# Reading a minibinder's interface with a 2'-5' RNA ligase superfamily protein

The target is a 2'-5' RNA ligase superfamily protein from Microbacterium, and the sequence here may be one domain of it. The binding site spans strands and loops, mixing valines and prolines with charged side chains of both signs.

Target sequence: MPSSSSPDRYCVVALLASMEVGDRVDRRVWPAHVTLASNFCTEASVADLVEILREVPADQPVTFRVGGTAMFGQQQDIAVRLVESSRADHLHGVLVDRLHQLPGFAADEPAFWGEGFRAHLTLGPVVDAAEGEILRSTRIGIARIDGAEAELVAALEIG

The starting minibinder, 91 residues long: SMADYFRRFDQFFRLLRRQLRGMSPEERRRFRERHRHPGDDVVQDAVHAALKYLPDPDSSDEEFERARRAFRRELREVLRRHPGGHGHYHD

Modelled complex:
């Protein structure tokens, strides 16, 4: 039975670094990934989220081409590498359609969804990539966001 | 809290071992060089400390546990120097 009193927060990511289900990490040192669905809350269970991910075609990896640097955030102080991937754009669209139907769904930043989606790799102390580099993700993960921590709660293989 | 920071960066130490195992030797060298010096905040200092003590990823579990104990000692000092903690999150 899902809890109706304290909805959990999640995001959906394409994993680019080794991380196992059950791993917890401070969000400032989160291993490399590209967010496919930014932070949202829902009353749905992890199992419900996994069923949505199973609707994603799993026949090939998500490939990204690393582009230029951009600054994100209200203060333009979060350095990212923009990445190009038509498959990630498509997956985001599928996720938008399905996730918005979940009970209690609310995006933390609606501007990052739909037309506002810009695939990127957030740069940080443990994350970097060179412009022009080709990155491959073979796993899509669901992370639970709990304050300063991210926990990988599910992962599905792709490709 | 300081206890929460301590727990989170202790967990990070274990995760970092796995990340380095997935890197080529050249990738490992670049990663370590980037963090050769302490940073300006608690996160950068904790990452620097982790990399200072983290042994070769192919080392034994016994060597890893000795390194983890040394890292935990330094992490306490890092957290004492940075009682407020700071940072922005972008997932």
């Amino acid at each position: 039975m899902p809890s109706s009193s304290s909805p959990d927060r999640y995001c959906v990511v394409a994993l680019l670094a080794s991380m196992e289900v059950g791993d917890r990490v401070d969000r400032r040192v989160w291993p490399a990934h590209v967010t496919l669905a930014s932070n949202f809350c829902t009353e749905a269970s992890v199992a419900d989220l996994v069923e949505i991910l199973r609707e994603v075609p799993a026949d090939q990896p998500v490939t990204f081409r690393v582009g230029g640097t951009a600054m994100f955030g209200q203060q333009q102080d979060i350095a990212v590498r923009l990445v190009e991937s038509s498959r990630a754009d498509h997956l985001h669209g599928v996720l938008v359609d399905r996730l918005h139907q979940l009970p209690g769904f609310a995006a933390d930043e609606p501007a990052f969804w739909g037309e506002g989606f810009r695939a990127h790799l957030t740069l940080g102390p443990v994350v970097d990539a060179a412009e022009g580099e080709i990155l491959r993700s073979t796993r899509i993960g669901i992370a639970r966001i709990d304050g300063a921590e991210a926990e990988l709660v599910a992962a599905l293989e792709i490709g | 809290s300081m206890a929460d920071y301590f727990r989170r960066f202790d967990q990070f130490f274990r995760l970092l071992r796995r990340q380095l195992r997935g890197m080529s030797p050249e990738e490992r060298r670049r990663f370590r060089e980037r963090h050769r010096h302490p940073g300006d905040d608690v996160v950068q200092d904790a990452v620097h400390a982790a990399l200072k003590y983290l042994p070769d990823p192919d080392s034994s579990d016994e060597e890893f546990e000795r390194a983890r104990r040394a890292f935990r000692r330094e992490l306490r000092e890092v957290l004492r120097r940075h009682p407020g903690g700071h940072g922005h999150y972008h997932d």

Every structure and every effect on binding below is a computed estimate, presumably a sensible one, and none has been measured. Each step makes one or two replacements in the working design, the best so far, and is compared with it.

## Helix 1 and its partners

The first step, R18T, is strongly disfavored by the calculation. Arg18, in the binder's helix 1, forms a salt bridge with the target's Asp23. Threonine is short and neutral, and the variant cannot be placed on the target with confidence. The likely inference is that this position needs arginine's charge, its reach, or both.

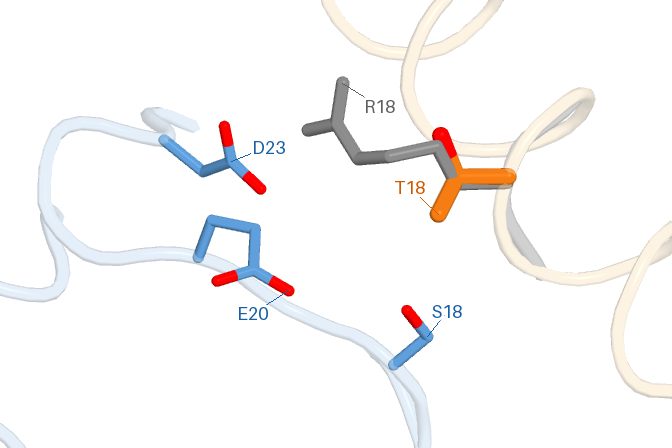
R18T laid onto the earlier design's pose near target Ser18, Glu20 and Asp23, with the old side chain gray, the new one orange and target residues blue. In every panel, a dashed line is a polar contact in that particular model; some don't hold up in repeat predictions, and the text doesn't count them.

The calculation also strongly disfavors R18E/F31Y. Glutamate would face the target's Asp23 with a like charge, while tyrosine adds a hydroxyl to the helix 2 ring that rests on target Val126. No reliable pose emerges. Repulsion is a plausible cause, but the two effects cannot be separated.

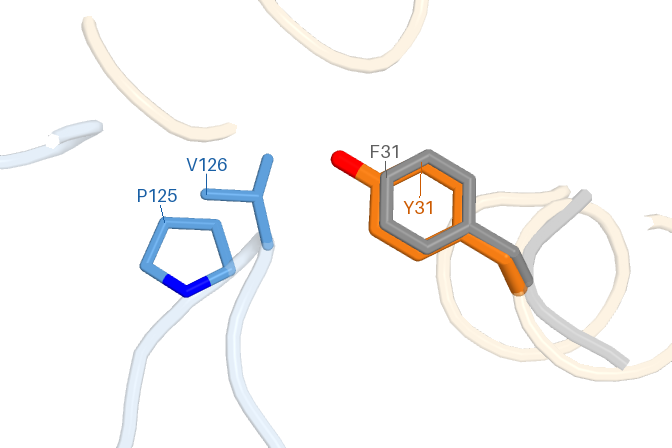
F31Y laid onto the earlier design's pose, beside target Pro125 and Val126.

## The tail and the helical face

H90Y leaves the ranking about where it was. His90, in the binder's C-terminal tail, lies against target Ile78, Phe112 and Thr122 and hydrogen-bonds to His120. Tyrosine instead grazes target Arg27 and Arg28, and binder Tyr5 loses its hydrogen bond to Arg28. The contacts do not explain why so much change costs so little. His90 stays.

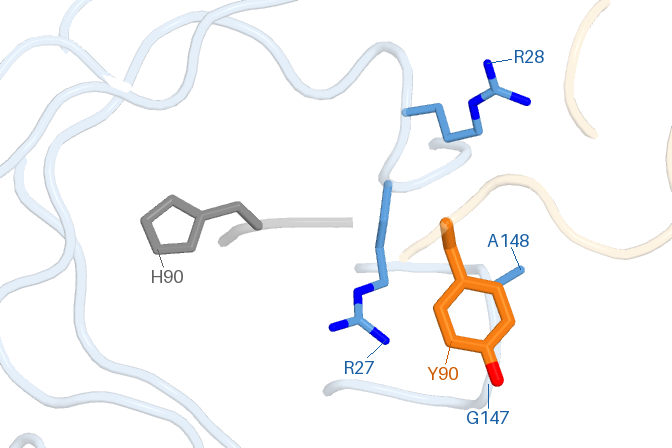
H90Y with the old binder laid onto the new pose, near target Arg27, Arg28 and Ala148.

F9Y/H90L is disfavored by a wide margin. Binder Phe9, in helix 1, touches target Val29, where an added hydroxyl may be unwelcome, and leucine cannot reproduce the tail's hydrogen bond to target His120. The previous step gave up that bond harmlessly, but with no dependable pose here, neither replacement can be singled out.

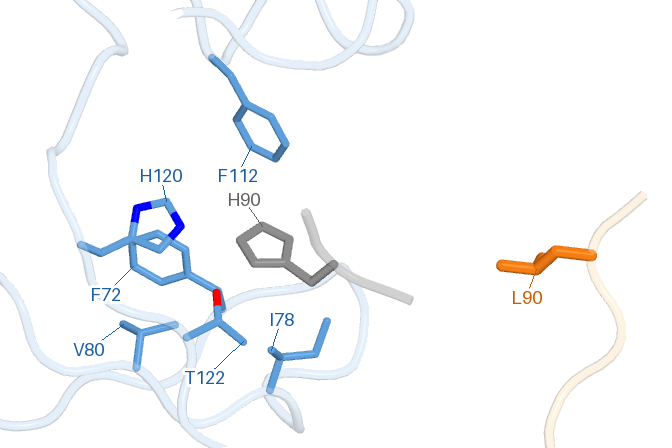
H90L laid onto the earlier design's pose, among target residues including Ile78, Phe112, His120 and Thr122.

With R7M/R18L, the design is heavily disfavored. Binder Arg7 pairs with target Glu149, although it also sits near the positive Arg24. The two nonpolar replacements remove the charges behind both that salt bridge and the one to target Asp23, and the placement becomes uncertain. Every variant lacking the binder's Arg18 fares badly, so this says little about Arg7.

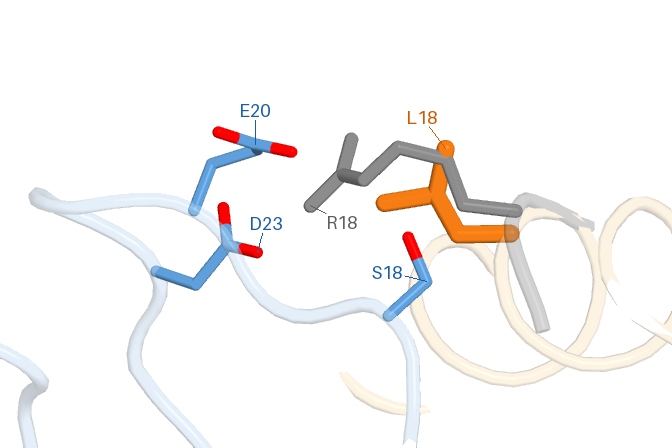
R18L laid onto the earlier design's pose, near target Ser18, Glu20 and Asp23.

F12L/V47L is disfavored by the calculation. Binder Phe12 reaches from helix 1 to target Val29 and Val126, while Val47 in helix 3 meets target Pro125. Both positions stay hydrophobic, yet no trustworthy pose results, which suggests that shape matters at one or both. The starting sequence remains the working design.

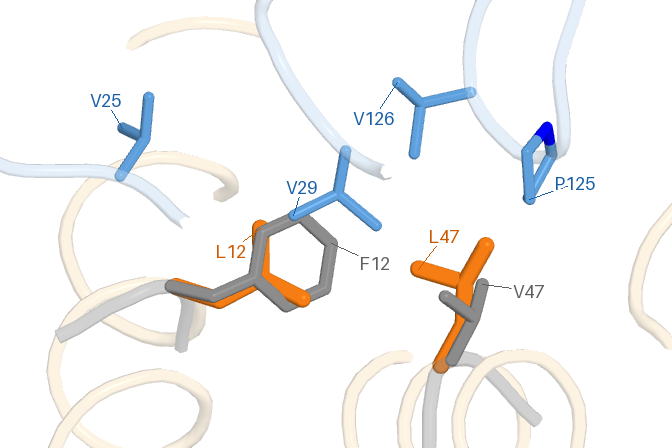
F12L and V47L with target Val25, Val29, Pro125 and Val126.

## Around the target's Pro125 loop

The calculation favors E27K/Q44H, which becomes the working design. Neither original residue has a steady contact with the target. Now Lys27 in helix 2 forms a salt bridge with target Glu133, and His44 in helix 3 settles against target Pro125. An opposite charge suits glutamate, and a flat ring suits proline's nonpolar surface, so either or both could supply the gain.

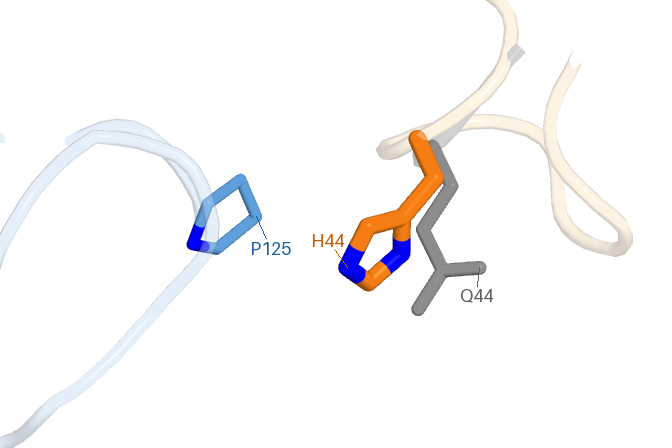
Q44H beside target Pro125.

## The tail's tip and the middle of helix 1

D91E makes no real difference and is not kept. The binder's terminal Asp91 has a salt bridge to target Arg27, packing with Trp30, a hydrogen bond to Asn39 and backbone hydrogen bonds with His33 and Thr35. Glutamate, one carbon longer, holds no lasting contact. The unchanged ranking hints that this network contributes less than its appearance suggests.

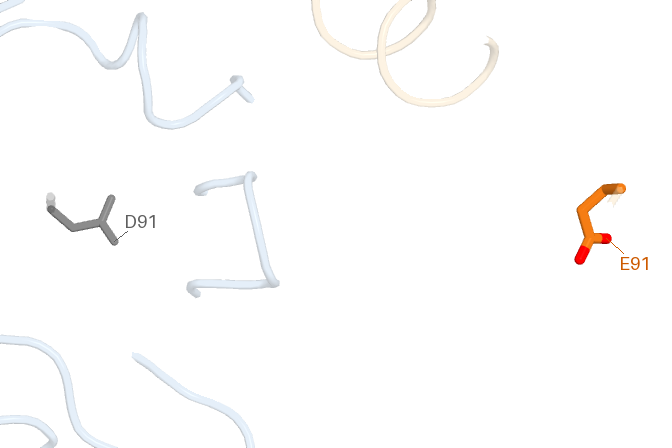
D91E with the old binder laid onto the new pose and no target residue close enough to draw.

L15R is sharply disfavored. In the working design, binder Leu15 nestles against target Met19 and Val25. Arginine brings a long, charged side chain to this greasy patch, and the prediction no longer settles on a convincing complex. The cost of burying a charge is a reasonable explanation.

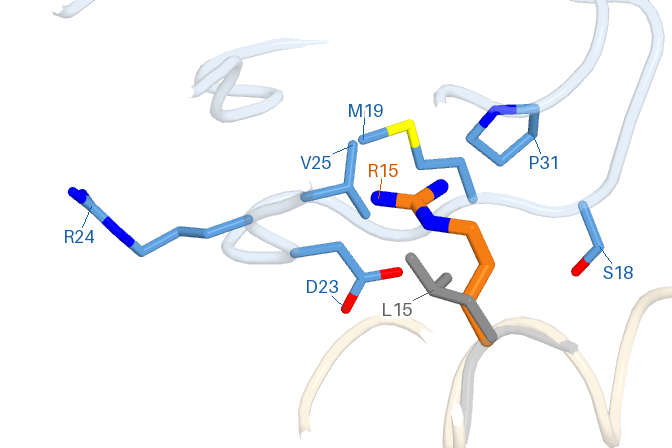
L15R laid onto the earlier design's pose, with target residues including Met19, Val25 and Pro31.

## Along helix 2

K27Q comes out about even, so Lys27 stays. Neutral glutamine gives up the salt bridge to target Glu133, and binder Leu15 loses touch with target Met19. The bridge therefore looks dispensable. That points tentatively to His44 in the earlier pair, although Q44H is never tested alone.

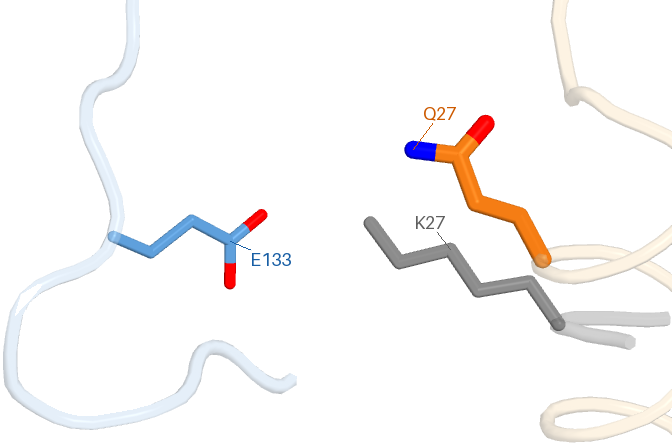
K27Q near target Glu133.

F31L is strongly favored by the calculation and is carried forward. Binder Phe31 presses on target Val126, whereas leucine only brushes Pro125 and Val126. Elsewhere, binder Arg8 and Gln11 lose their packing with target Ala148 and Arg24, respectively. These losses do not account for a large gain. Perhaps the smaller side chain lets helix 2 sit more comfortably beside the loop.

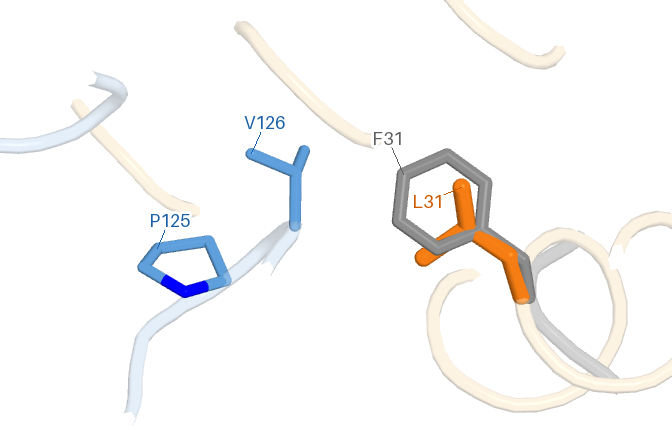
F31L next to target Pro125 and Val126.

## Around the target's Arg28

Y5D is favored and joins the working design. Tyr5, early in helix 1, hydrogen-bonds to target Arg28, and aspartate turns that contact into a salt bridge. The attraction presumably outweighs having the target's negative Asp26 nearby. Binder Arg8 also regains its contact with target Ala148, and binder Asp91 adds a hydrogen bond to target Trp30.

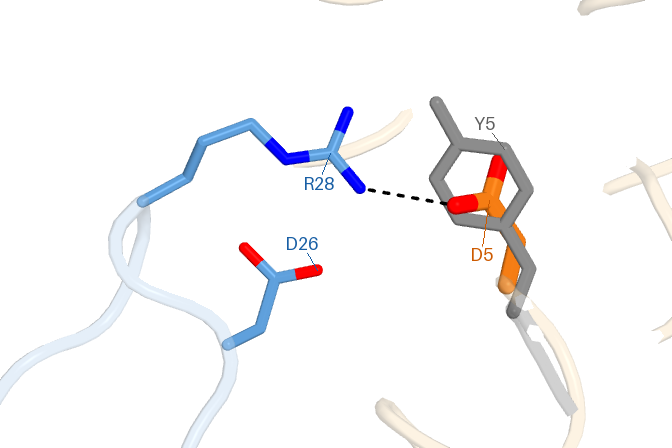
Y5D with target Asp26 and Arg28.

The calculation is indifferent to G87K. Gly87, in the tail, makes only glancing contact with target Arg28. Lysine finds no stable partner, as might be expected beside another positive charge, and binder Gly85 loses its backbone hydrogen bond to Arg28. Glycine is retained.

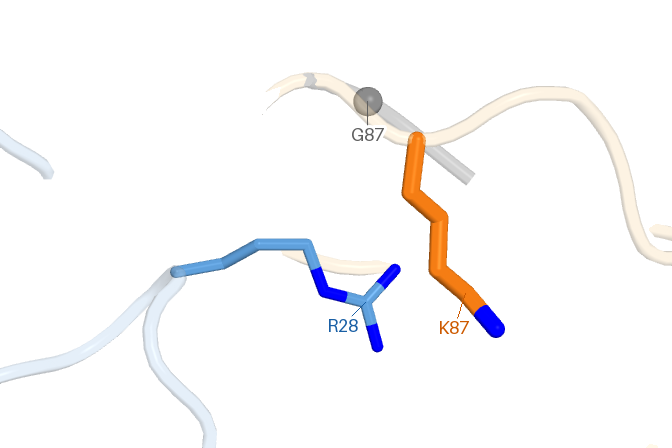
G87K near target Arg28.

## Polar contacts across the site

K27R ranks about level with the working design and is set aside. Arginine keeps the salt bridge to target Glu133 and adds a hydrogen bond to the backbone of target Asp128. With lysine, glutamine and arginine performing alike, this binder position seems tolerant of long polar side chains.

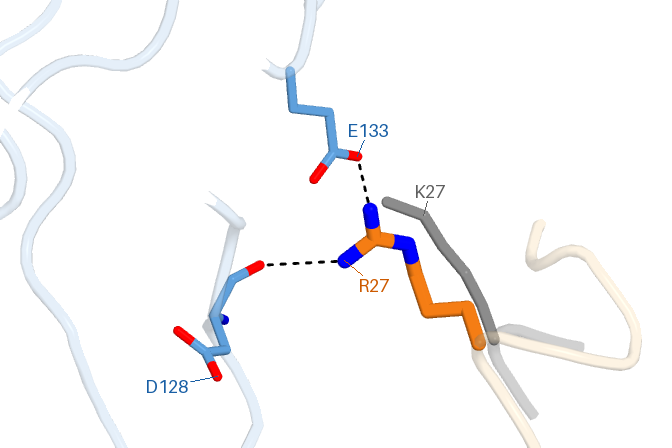
K27R with target Asp128 and Glu133.

R8M/D91Y is disfavored. Methionine in helix 1 still lies against target Asp26 and Glu149, but lacks arginine's salt bridge to Asp26 and its contact with Ala148. Tyrosine abandons the terminal aspartate's network, and the tail loosens further: binder Gly85 and Tyr89 lose contacts with target Arg28, and His90 with target Ile78. Since D91E shed that network without penalty, suspicion falls on R8M, but the bulky tyrosine could also be responsible.

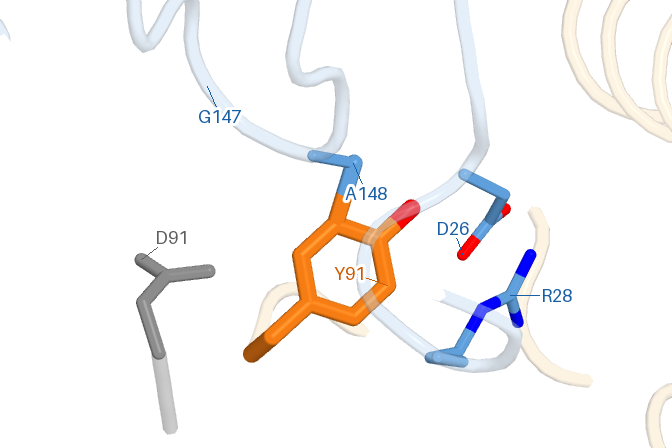
D91Y with the old binder laid onto the new pose, near target Asp26, Arg28 and Ala148.

Q19A is neither favored nor disfavored, and is not adopted. Alanine loses the contact that Gln19 in helix 1 makes with target Pro31. Binder Arg34 and His44 also lose packing with target Pro125, and Arg34 its hydrogen bond to the Gly124 backbone. In exchange, binder Leu16 reaches target Val126 and Lys27 engages target Asp128, so the gains and losses may cancel.

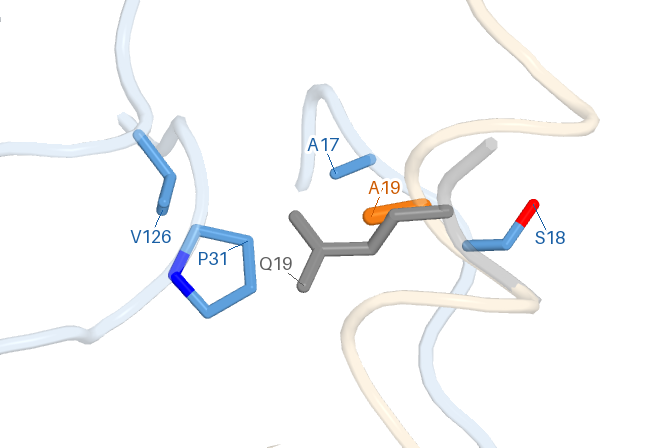
Q19A with target Ala17, Ser18, Pro31 and Val126.

Q11K leaves the ranking essentially unchanged, so Gln11 stays. This helix 1 glutamine skims target Arg24 and Glu149. Lysine forms a salt bridge with Glu149 but also brings its charge close to Arg24, and the attraction and repulsion plausibly offset each other.

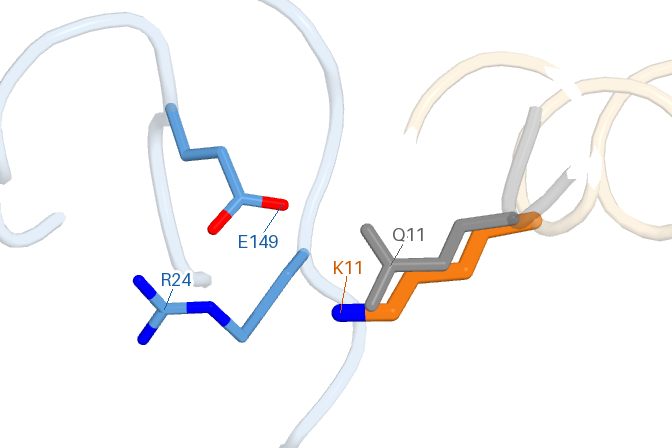
Q11K near target Arg24 and Glu149.

## The whole interface

The best design in the series carries Y5D/E27K/F31L/Q44H. It is strongly favored over the start, and its interface is predicted with confidence.

Final sequence: SMADDFRRFDQFFRLLRRQLRGMSPEKRRRLRERHRHPGDDVVHDAVHAALKYLPDPDSSDEEFERARRAFRRELREVLRRHPGGHGHYHD

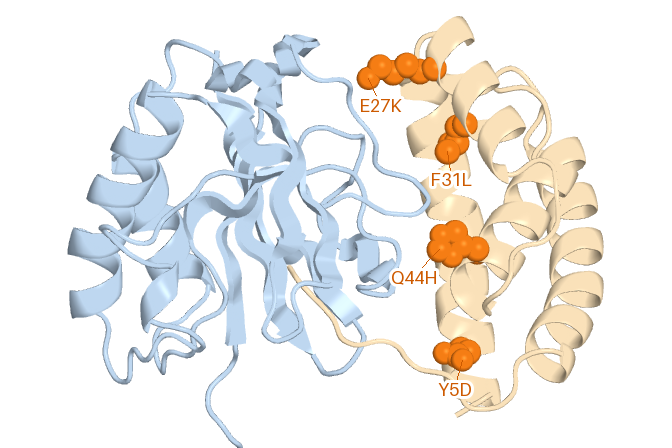
The final complex, with the target pale blue, the binder pale orange and the side chains that differ from the start as orange spheres.

The predictions favor a binder anchored by helix 1. The clearest evidence is for Arg18 opposite target Asp23 and a hydrophobic Leu15 against target Met19, Val25 and Pro31. Aspartate is preferred to tyrosine at binder position 5, facing target Arg28. The binder's aromatic Phe12 and positive Arg8 also look worth keeping, although each is changed only as part of a pair.

At the target's Pro125 and Val126, the predictions prefer leucine to phenylalanine at binder position 31, with His44 and Val47 alongside on less direct evidence. Binder positions 11, 19 and 27 tolerate the single replacements tried, as do 87, 90 and 91 in the tail.

For predicted binding, avoid removing or reversing the charge at binder position 18, or putting arginine into the hydrophobic patch at 15. Avoid, too, judging a replacement by its contacts alone: on this target an extra salt bridge can change nothing, while a smaller side chain with a lighter touch can be strongly favored.